# A nanobody interface on a Legionella core-binding domain protein

A helical histidine, able both to form hydrogen bonds and to stack against aromatic rings, distinguishes this site on the core-binding (CB) domain-containing protein of Legionella. Nonpolar side chains and polar loops surround it. The structures and binding effects described here, however plausible, were computed rather than measured.

Target sequence: MSRKQKLTQTMIQYLKQDNQGSLNTRQVRLFSMNRIIDDLFAARIVPITWYALTTEHIKKLVSYWQNKGLKMATIMNYLVCLRYFLNKINHTIEGIDNQSLSLVKPRNNMKPEIHSDTILNAINEPLAYLLFALQAKFGLTLLESMFLVPAIHIHENELWITREISTNRKDRLIPIINEEQQIIITKLVTLTENKKSLHQQFGEHHLRLAYKFALSALKLPTQVSYRYLYAKSRFDHLCKNHSKSDAKKMVITETNINKTSPLWNTIHE

Starting nanobody sequence: QVQLQESGGGLVQPGGSLRLSCAASGTDVSKNLMGWYRQAPGKERELVASIFTSGLTYYAESVEGRFTISRDNVKNTLYLQMNSLKPEDTAMYYCRDIWTSSWGQGTQVTVSS

The predicted pose of the binder on its target:
Amino acid sequence: MSRKQKLTQTMIQYLKQDNQGSLNTRQVRLFSMNRIIDDLFAARIVPITWYALTTEHIKKLVSYWQNKGLKMATIMNYLVCLRYFLNKINHTIEGIDNQSLSLVKPRNNMKPEIHSDTILNAINEPLAYLLFALQAKFGLTLLESMFLVPAIHIHENELWITREISTNRKDRLIPIINEEQQIIITKLVTLTENKKSLHQQFGEHHLRLAYKFALSALKLPTQVSYRYLYAKSRFDHLCKNHSKSDAKKMVITETNINKTSPLWNTIHE
Amino acid sequence: QVQLQESGGGLVQPGGSLRLSCAASGTDVSKNLMGWYRQAPGKERELVASIFTSGLTYYAESVEGRFTISRDNVKNTLYLQMNSLKPEDTAMYYCRDIWTSSWGQGTQVTVSS
């Protein structure tokens, strides 16, 4: 009997005998717990038994749901059901309330807009400037920005992000269409002397230190992908002559951003 | 125009010490990412140490614990204190203003037994 089957049998045993709540509430609990079991398995964080579930498992599960783009309200509802079940089996886990997991209900307030030009003008460190600019103006990941070799990957009208440096190991082309992009390329070529990537010249630790420090000084998170600034700008531009569906497909092709990524929630606003 | 002038190189025995200086003009060493590089014969230039505008420092693994980068903002001068020198540290040492991508002329450091 698989771990999934054992977890499911235990869950069914306790929840089918549970008389608390309306019929609809009990059905929602059962559905939610089955979804939770499927997601524990899919995320490769399956405990041997429910009693082996820890705070770390739950943190990883929340991260998995966030990466899949589930709405915060949906995540919170799953956790209500999970906490209820854990209480029924007398398994106490510390630090799994919404506050401890840093979960906040979504607001209707307009989010502050991040303007890439304002940020770029404020960055004084040249390595951090280039790493941010390559994400925001070309749609590169942070790692791709570190590994780009100007003489190999920069062509007259496009960046060739080859599979050797691409985060998802797939080739893609990014058009070079404006003067702002040309300025960024010129500075990169100057700093790297055209021959090396930033990684080859400075090393990953030096680059991450420069990036983290500069963004923290501007009170910007370092664990966020700033590629969405490129994707949003490119999407808006393409929508002038294409449908939203076609524009999204084109941006996916240029960036390899998964069509289910939560980044698309930011872009479509 | 940025100008960088290195000094303080020379011949030293293994285990000895040297202090390199880089006098800067046309740039403010306190406002830019500054670094020391070195180039041994037949090898490419490599980063040895850098100092951020905040004063935070970075060192290559090969020199960590032996070299110290610092600056004097009043004199607009960058320093590299090199202790416990090894023959492998023999190289031409260059000062760079990484923000402007400007290089000095270099100063020779030779460590020989």
């Amino acid at each position: 009997m698989s771990r999934k089957q054992k977890l499911t049998q235990t869950m069914i045993q306790y929840l089918k005998q549970d008389n608390q709540g309306s019929l609809n509430t009990r059905q929602v609990r059962l559905f939610s717990m089955n979804r939770i079991i499927d997601d524990l398995f899919a995320a490769r964080i399956v405990p041997i038994t429910w009693y082996a579930l820890t705070t770390e498992h739950i943190k990883k599960l929340v991260s998995y749901w966030q990466n899949k783009g589930l709405k915060m309200a949906t995540i919170m509802n799953y956790l209500v059901c999970l906490r209820y079940f854990l209480n029924k089996i007398n398994h106490t886990i510390e630090g799994i309330d919404n506050q401890s997991l840093s979960l906040v209900k979504p607001r209707n307030n307009m989010k502050p807009e991040i303007h890439s030009d304002t940020i770029l003008n404020a960055i004084n460190e040249p390595l951090a400037y280039l790493l941010f600019a390559l994400q925001a103006k070309f749609g590169l990941t942070l790692l791709e920005s570190m590994f780009l070799v100007p003489a190999i990957h920069i062509h007259e009208n496009e960046l060739w992000i080859t599979r050797e440096i691409s985060t998802n190991r797939k080739d893609r082309l990014i058009p070079i269409i404006n003067e702002e992009q040309q300025i960024i390329i010129t500075k990169l070529v100057t700093l790297t002397e055209n021959k090396k990537s930033l990684h080859q010249q400075f090393g990953e630790h030096h680059l991450r230190l420069a990036y983290k420090f500069a963004l923290s000084a501007l009170k910007l998170p370092t664990q966020v992908s700033y590629r969405y600034l490129y994707a949003k700008s490119r999407f808006d531009h393409l929508c002038k002559n294409h449908s939203k569906s076609d524009a999204k497909k084109m941006v996916i092709t240029e960036t390899n951003i998964n069509k289910t990524s939560p980044l698309w929630n930011t872009i479509h606003e | 125009q940025v100008q960088l002038q290195e000094s303080g190189g020379g011949l030293v025995q293994p285990g000895g010490s040297l202090r390199l200086s880089c006098a800067a003009s046309g740039t403010d060493v306190s406002k830019n990412l500054m670094g020391w590089y070195r180039q041994a014969p037949g090898k490419e230039r490599e980063l040895v140490a850098s100092i951020f505008t905040s004063g935070l420092t970075y060192y290559a693994e090969s020199v960590e614990g032996r070299f110290t980068i610092s600056r004097d903002n009043v004199k607009n001068t960058l320093y590299l204190q090199m202790n416990s020198l090894k023959p492998e540290d023999t190289a031409m040492y260059y000062c760079r203003d990484i923000w402007t991508s400007s290089w000095g002329q270099g100063t020779q450091v030779t460590v020989s037994s």

Numbering is sequential along each chain rather than by an antibody scheme. The binder ends at position 113, and all higher numbers, including that histidine, H206, belong to the target. Each mutant was built from, and compared with, the best design so far.

## CDR2 and the edge of CDR3

The first mutant combined S50L and F52H. Binder S50 had hydrogen-bonded to target H206, while F52 lay against E125, H206, L209 and A210. The pair underperformed in silico and yielded no reliable binding arrangement. Losing a hydroxyl or making the ring more polar could each have contributed.

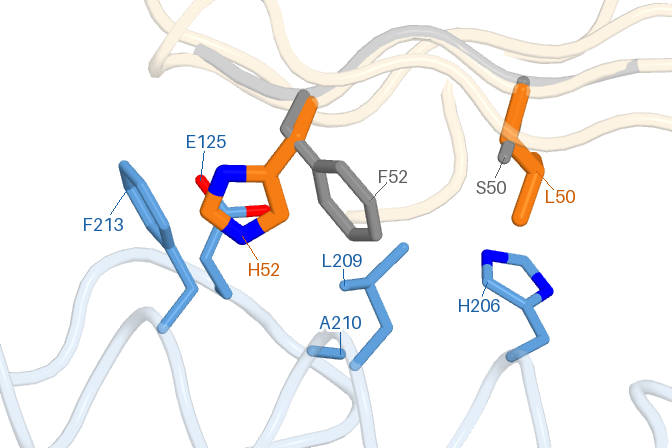
S50L and F52H overlaid on the earlier pose near E125, H206, L209, A210 and F213, with old side chains gray, new ones orange and target residues blue. These views use one predicted model apiece and draw its polar contacts as dashes; the text counts only contacts that most of the models share.

S101V altered a CDR3 serine that only grazed target T190. The edit was expected to reduce affinity. Its pose was uncertain, but a branched, nonpolar side chain may fit this edge poorly.

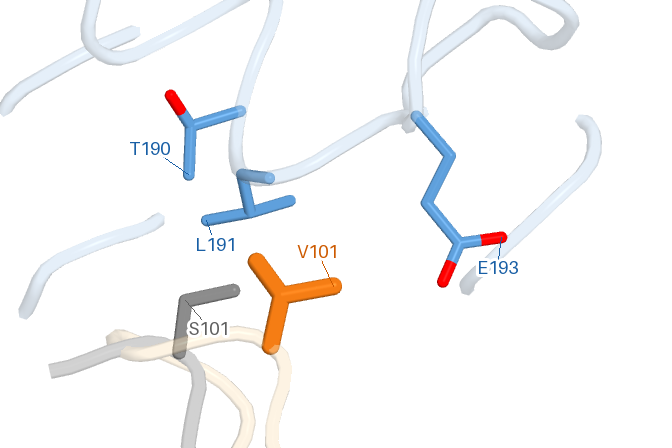
S101V beside target T190, L191 and E193.

Y58D replaced a CDR2 tyrosine resting on target H206. It was predicted to destabilize the complex, and the binder could not be placed with confidence. A short carboxylate presumably could not supply the ring's broad surface.

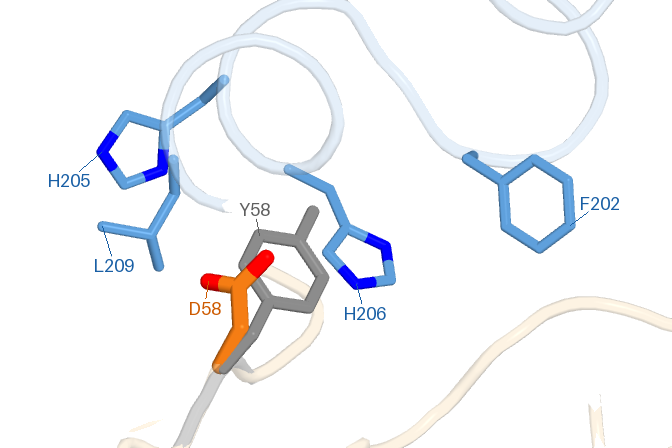
Y58D overlaid on the earlier pose near target F202, H205, H206 and L209.

## CDR1 and the nonpolar patches

L33Q and L56N together replaced a CDR1 leucine touching target P126 and L127 and a CDR2 leucine touching L209. This mutant outperformed the start in silico, and both edits were kept. Q33 retained P126 and hydrogen-bonded to H206, while N56 moved against F213. Binder F52 also reached F213, S54 left it, and Y58 met L209. The new hydrogen bond may have helped, although neither edit was tested alone.

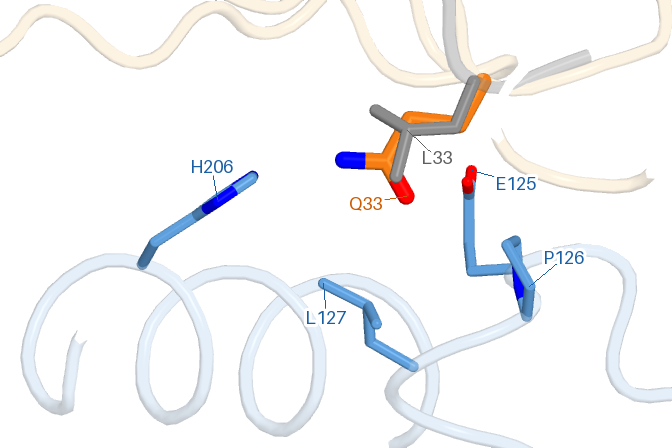
L33Q among target E125, P126, L127 and H206.

I98F changed a CDR3 isoleucine then contacting target P126 and F202. Expected to enhance affinity, it was carried forward. F98 contacted only F202, and binder Y58 lost L209, so the benefit probably came from a better fit between the phenyl rings.

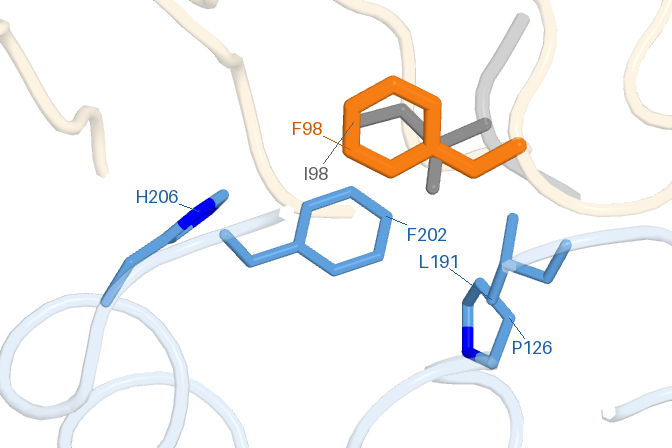
I98F near target P126, L191, F202 and H206.

S101L replaced the serine now lying against target T190. A large loss of affinity was predicted. Leucine touched both T190 and L191, but binder Q33 lost P126, and W99 lost E125 and Y129. As with valine, added bulk seemed unwelcome, here perhaps displacing the loop.

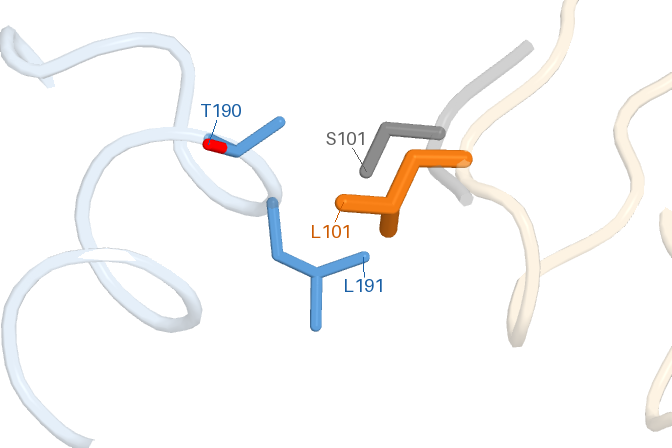
S101L beside target T190 and L191.

## Contacts around H206 and F202

Y58R exchanged the ring lying on target H205 and H206 for arginine. The mutant underperformed severely in silico, with no dependable pose. Since aspartate had also fared poorly, loss of the ring seemed a likelier cause than the sign of the charge.

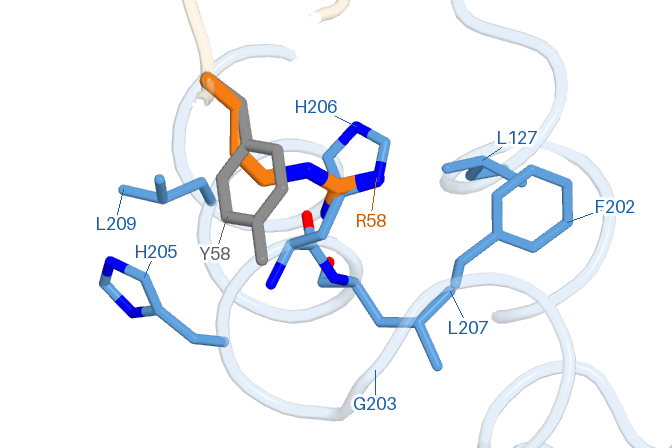
Y58R overlaid on the earlier pose near target F202, H205, H206 and L209.

F98Y added a hydroxyl to the ring facing target F202. This was predicted to destabilize the complex. Y98 touched P126 as well as F202 but gained no hydrogen bond, suggesting a cost for placing a polar group in nonpolar surroundings.

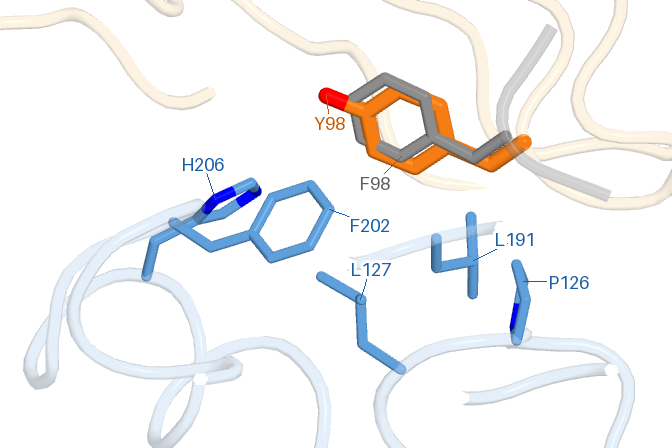
F98Y among target P126, L127, L191, F202 and H206.

F52S removed the ring spanning target E125, H206, L209, A210 and F213. Affinity was expected to fall sharply, and no convincing pose emerged. Serine was probably too small and polar to cover this patch.

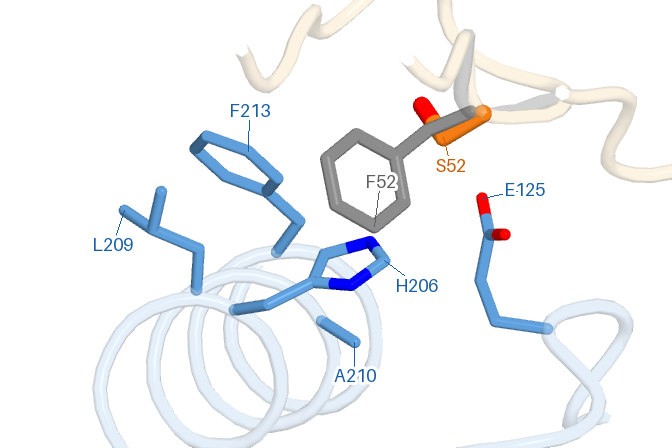
F52S overlaid on the earlier pose near target E125, H206, L209, A210 and F213.

N56W and R96H jointly changed the asparagine beside target F213 and the CDR3 arginine hydrogen-bonded to the backbone of L191. The combination was predicted to destabilize the complex greatly, leaving its geometry unresolved. Crowding by tryptophan or histidine's shorter reach might have been responsible.

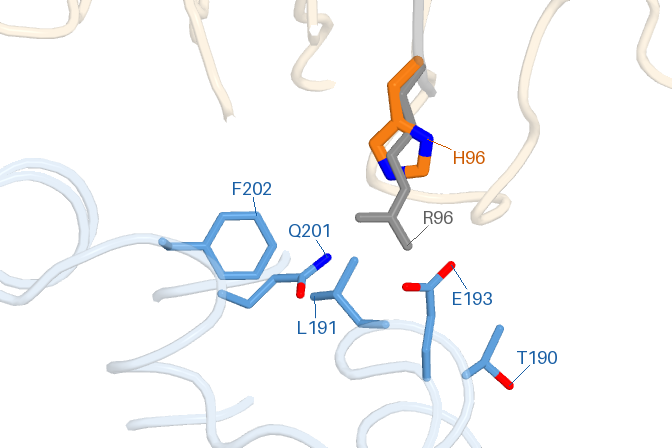
R96H overlaid on the earlier pose near target T190, L191, E193, Q201 and F202.

F98S shortened the side chain that met target F202. In silico, it fell far behind the best design so far. S98 merely brushed P126, L191 and F202, and binder W99 lost E125, although S50 settled against H206. The missing ring likely left a cavity.

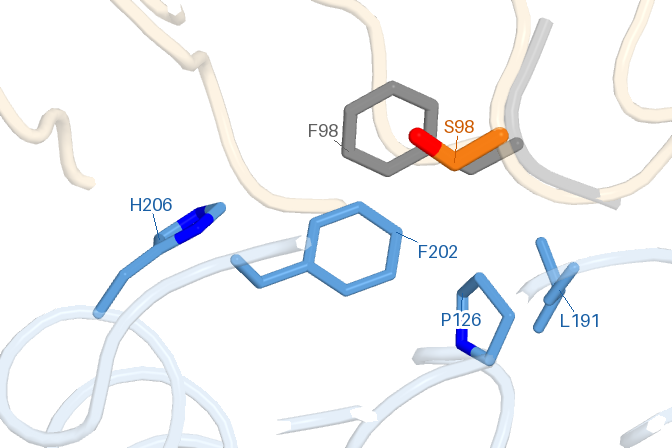
F98S near target P126, L191, F202 and H206.

## The loop margins and their neighbors

N32T changed a CDR1 residue with no persistent target contact. It was expected to enhance affinity substantially and was retained. T32 made no lasting contact either, yet hydrogen bonds appeared between binder Y37 and target Q201, between T53 and the N124 backbone, and between the S54 backbone and E125. T53 gave up its packing against E125 but remained hydrogen-bonded to it. The effect seemed indirect, possibly through the shape of CDR1.

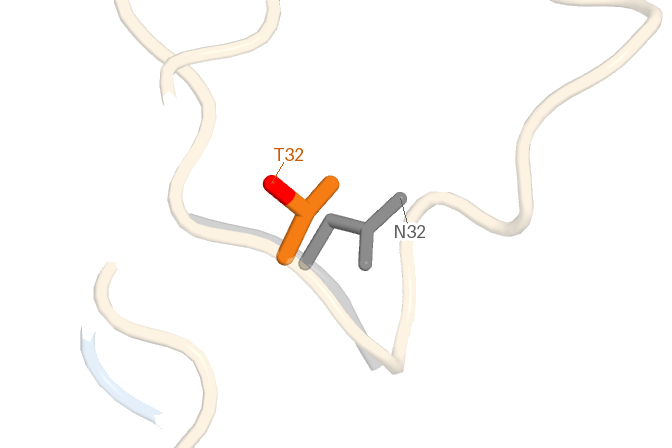
N32T, with no target residue close enough to be drawn.

F52G and F98V together removed the ring spread across target E125, H206, L209, A210 and F213 and the ring now touching P126 and F202. The mutant underperformed by a wide margin in silico and lacked a trustworthy pose. The edits could not be separated, but the result agreed with the serine edits at both positions.

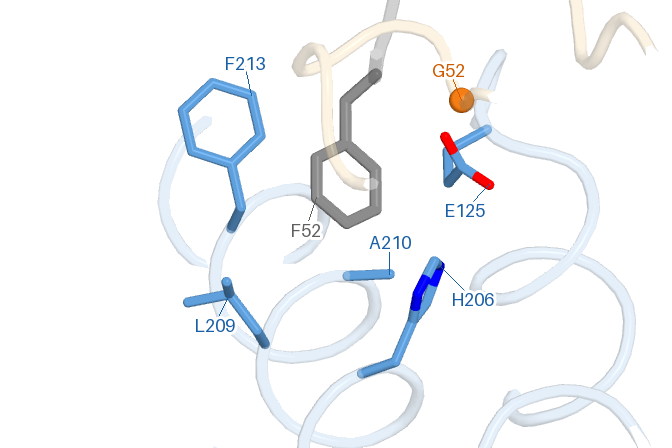
F52G near target E125, H206, L209, A210 and F213.

R96N replaced an arginine that by now lay along target L191 and hydrogen-bonded to Q201 and the backbones of T190 and L191. Strong destabilization of the complex was predicted. N96 held no stable contact, and the hydrogen bonds from binder Y37 to Q201 and T53 to N124 disappeared. Binder F98 gained L127 as Q33 lost it, and T53 leaned on E125 again. Asparagine was apparently too short to sustain the polar network.

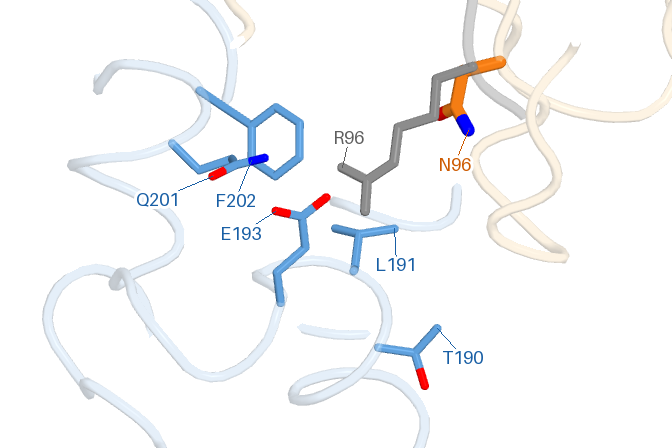
R96N near target T190, L191, E193, Q201 and F202.

Y58K substituted lysine for the tyrosine covering target H205 and H206. It was expected to reduce affinity markedly, and the binder's placement became uncertain. Like the other charged replacements, lysine probably could not reproduce aromatic packing against the histidines.

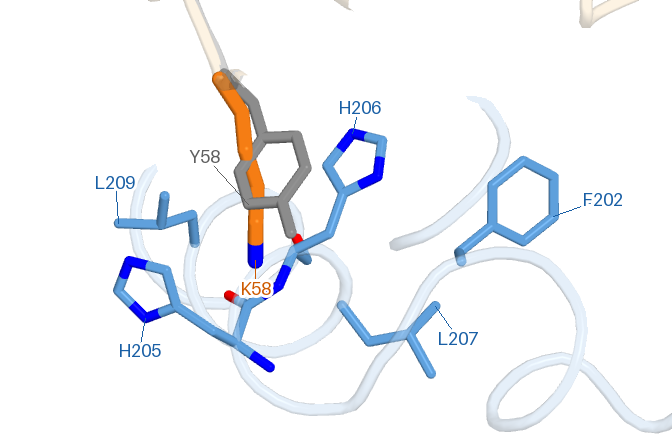
Y58K overlaid on the earlier pose near target F202, H205, H206 and L209.

W99F shrank the CDR3 ring that contacted target N124, E125, P126, Y129 and K187. This mutant greatly underperformed in silico. F99 kept only P126, while binder Q33 lost P126 and L127, and Y37 lost Q201. New contacts of Y58 with L209 and of F98 with L127 and H206 evidently did not compensate. The indole's full breadth seemed to matter.

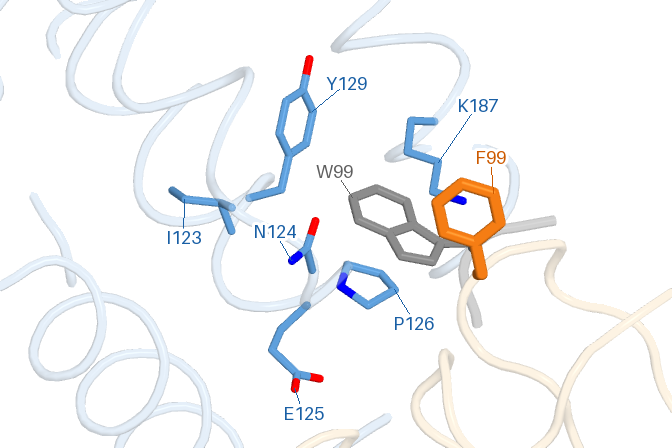
W99F among target N124, E125, P126, Y129 and K187.

## The interface as a whole

The best design overall carried N32T, L33Q, L56N and I98F. It far outperformed the start in silico, and its interface was predicted with confidence.

Final nanobody sequence: QVQLQESGGGLVQPGGSLRLSCAASGTDVSKTQMGWYRQAPGKERELVASIFTSGNTYYAESVEGRFTISRDNVKNTLYLQMNSLKPEDTAMYYCRDFWTSSWGQGTQVTVSS

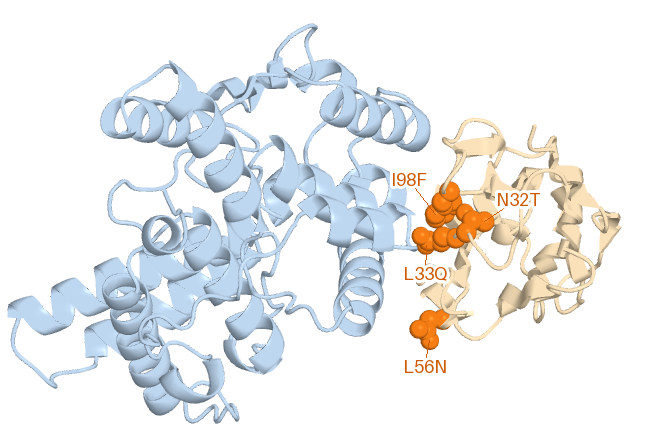
The final complex, with the target pale blue, the binder pale orange and side chains that differ from the start as orange spheres.

The predictions favored aromatic binder side chains at the core: phenylalanine at 52 across target H206, L209, A210 and F213, tyrosine at 58 against H205 and H206, phenylalanine at 98 against F202, and tryptophan at 99 beside P126 and Y129. They also favored arginine's long reach from 96 to the T190 and L191 backbones, a small serine at 101, and threonine at 32, away from the target. Q33 and N56 were supported only as a pair.

Other polar contacts in the final model, not tested individually, joined binder S50 to target H206, T53 to N124 and E125, S54 to E125, Y37 to Q201, E44 to K196 and W103 to E193. The predictions argued against charge at 58, smaller side chains at 52, 96, 98 or 99, a hydroxyl on the ring at 98, and nonpolar bulk at 101.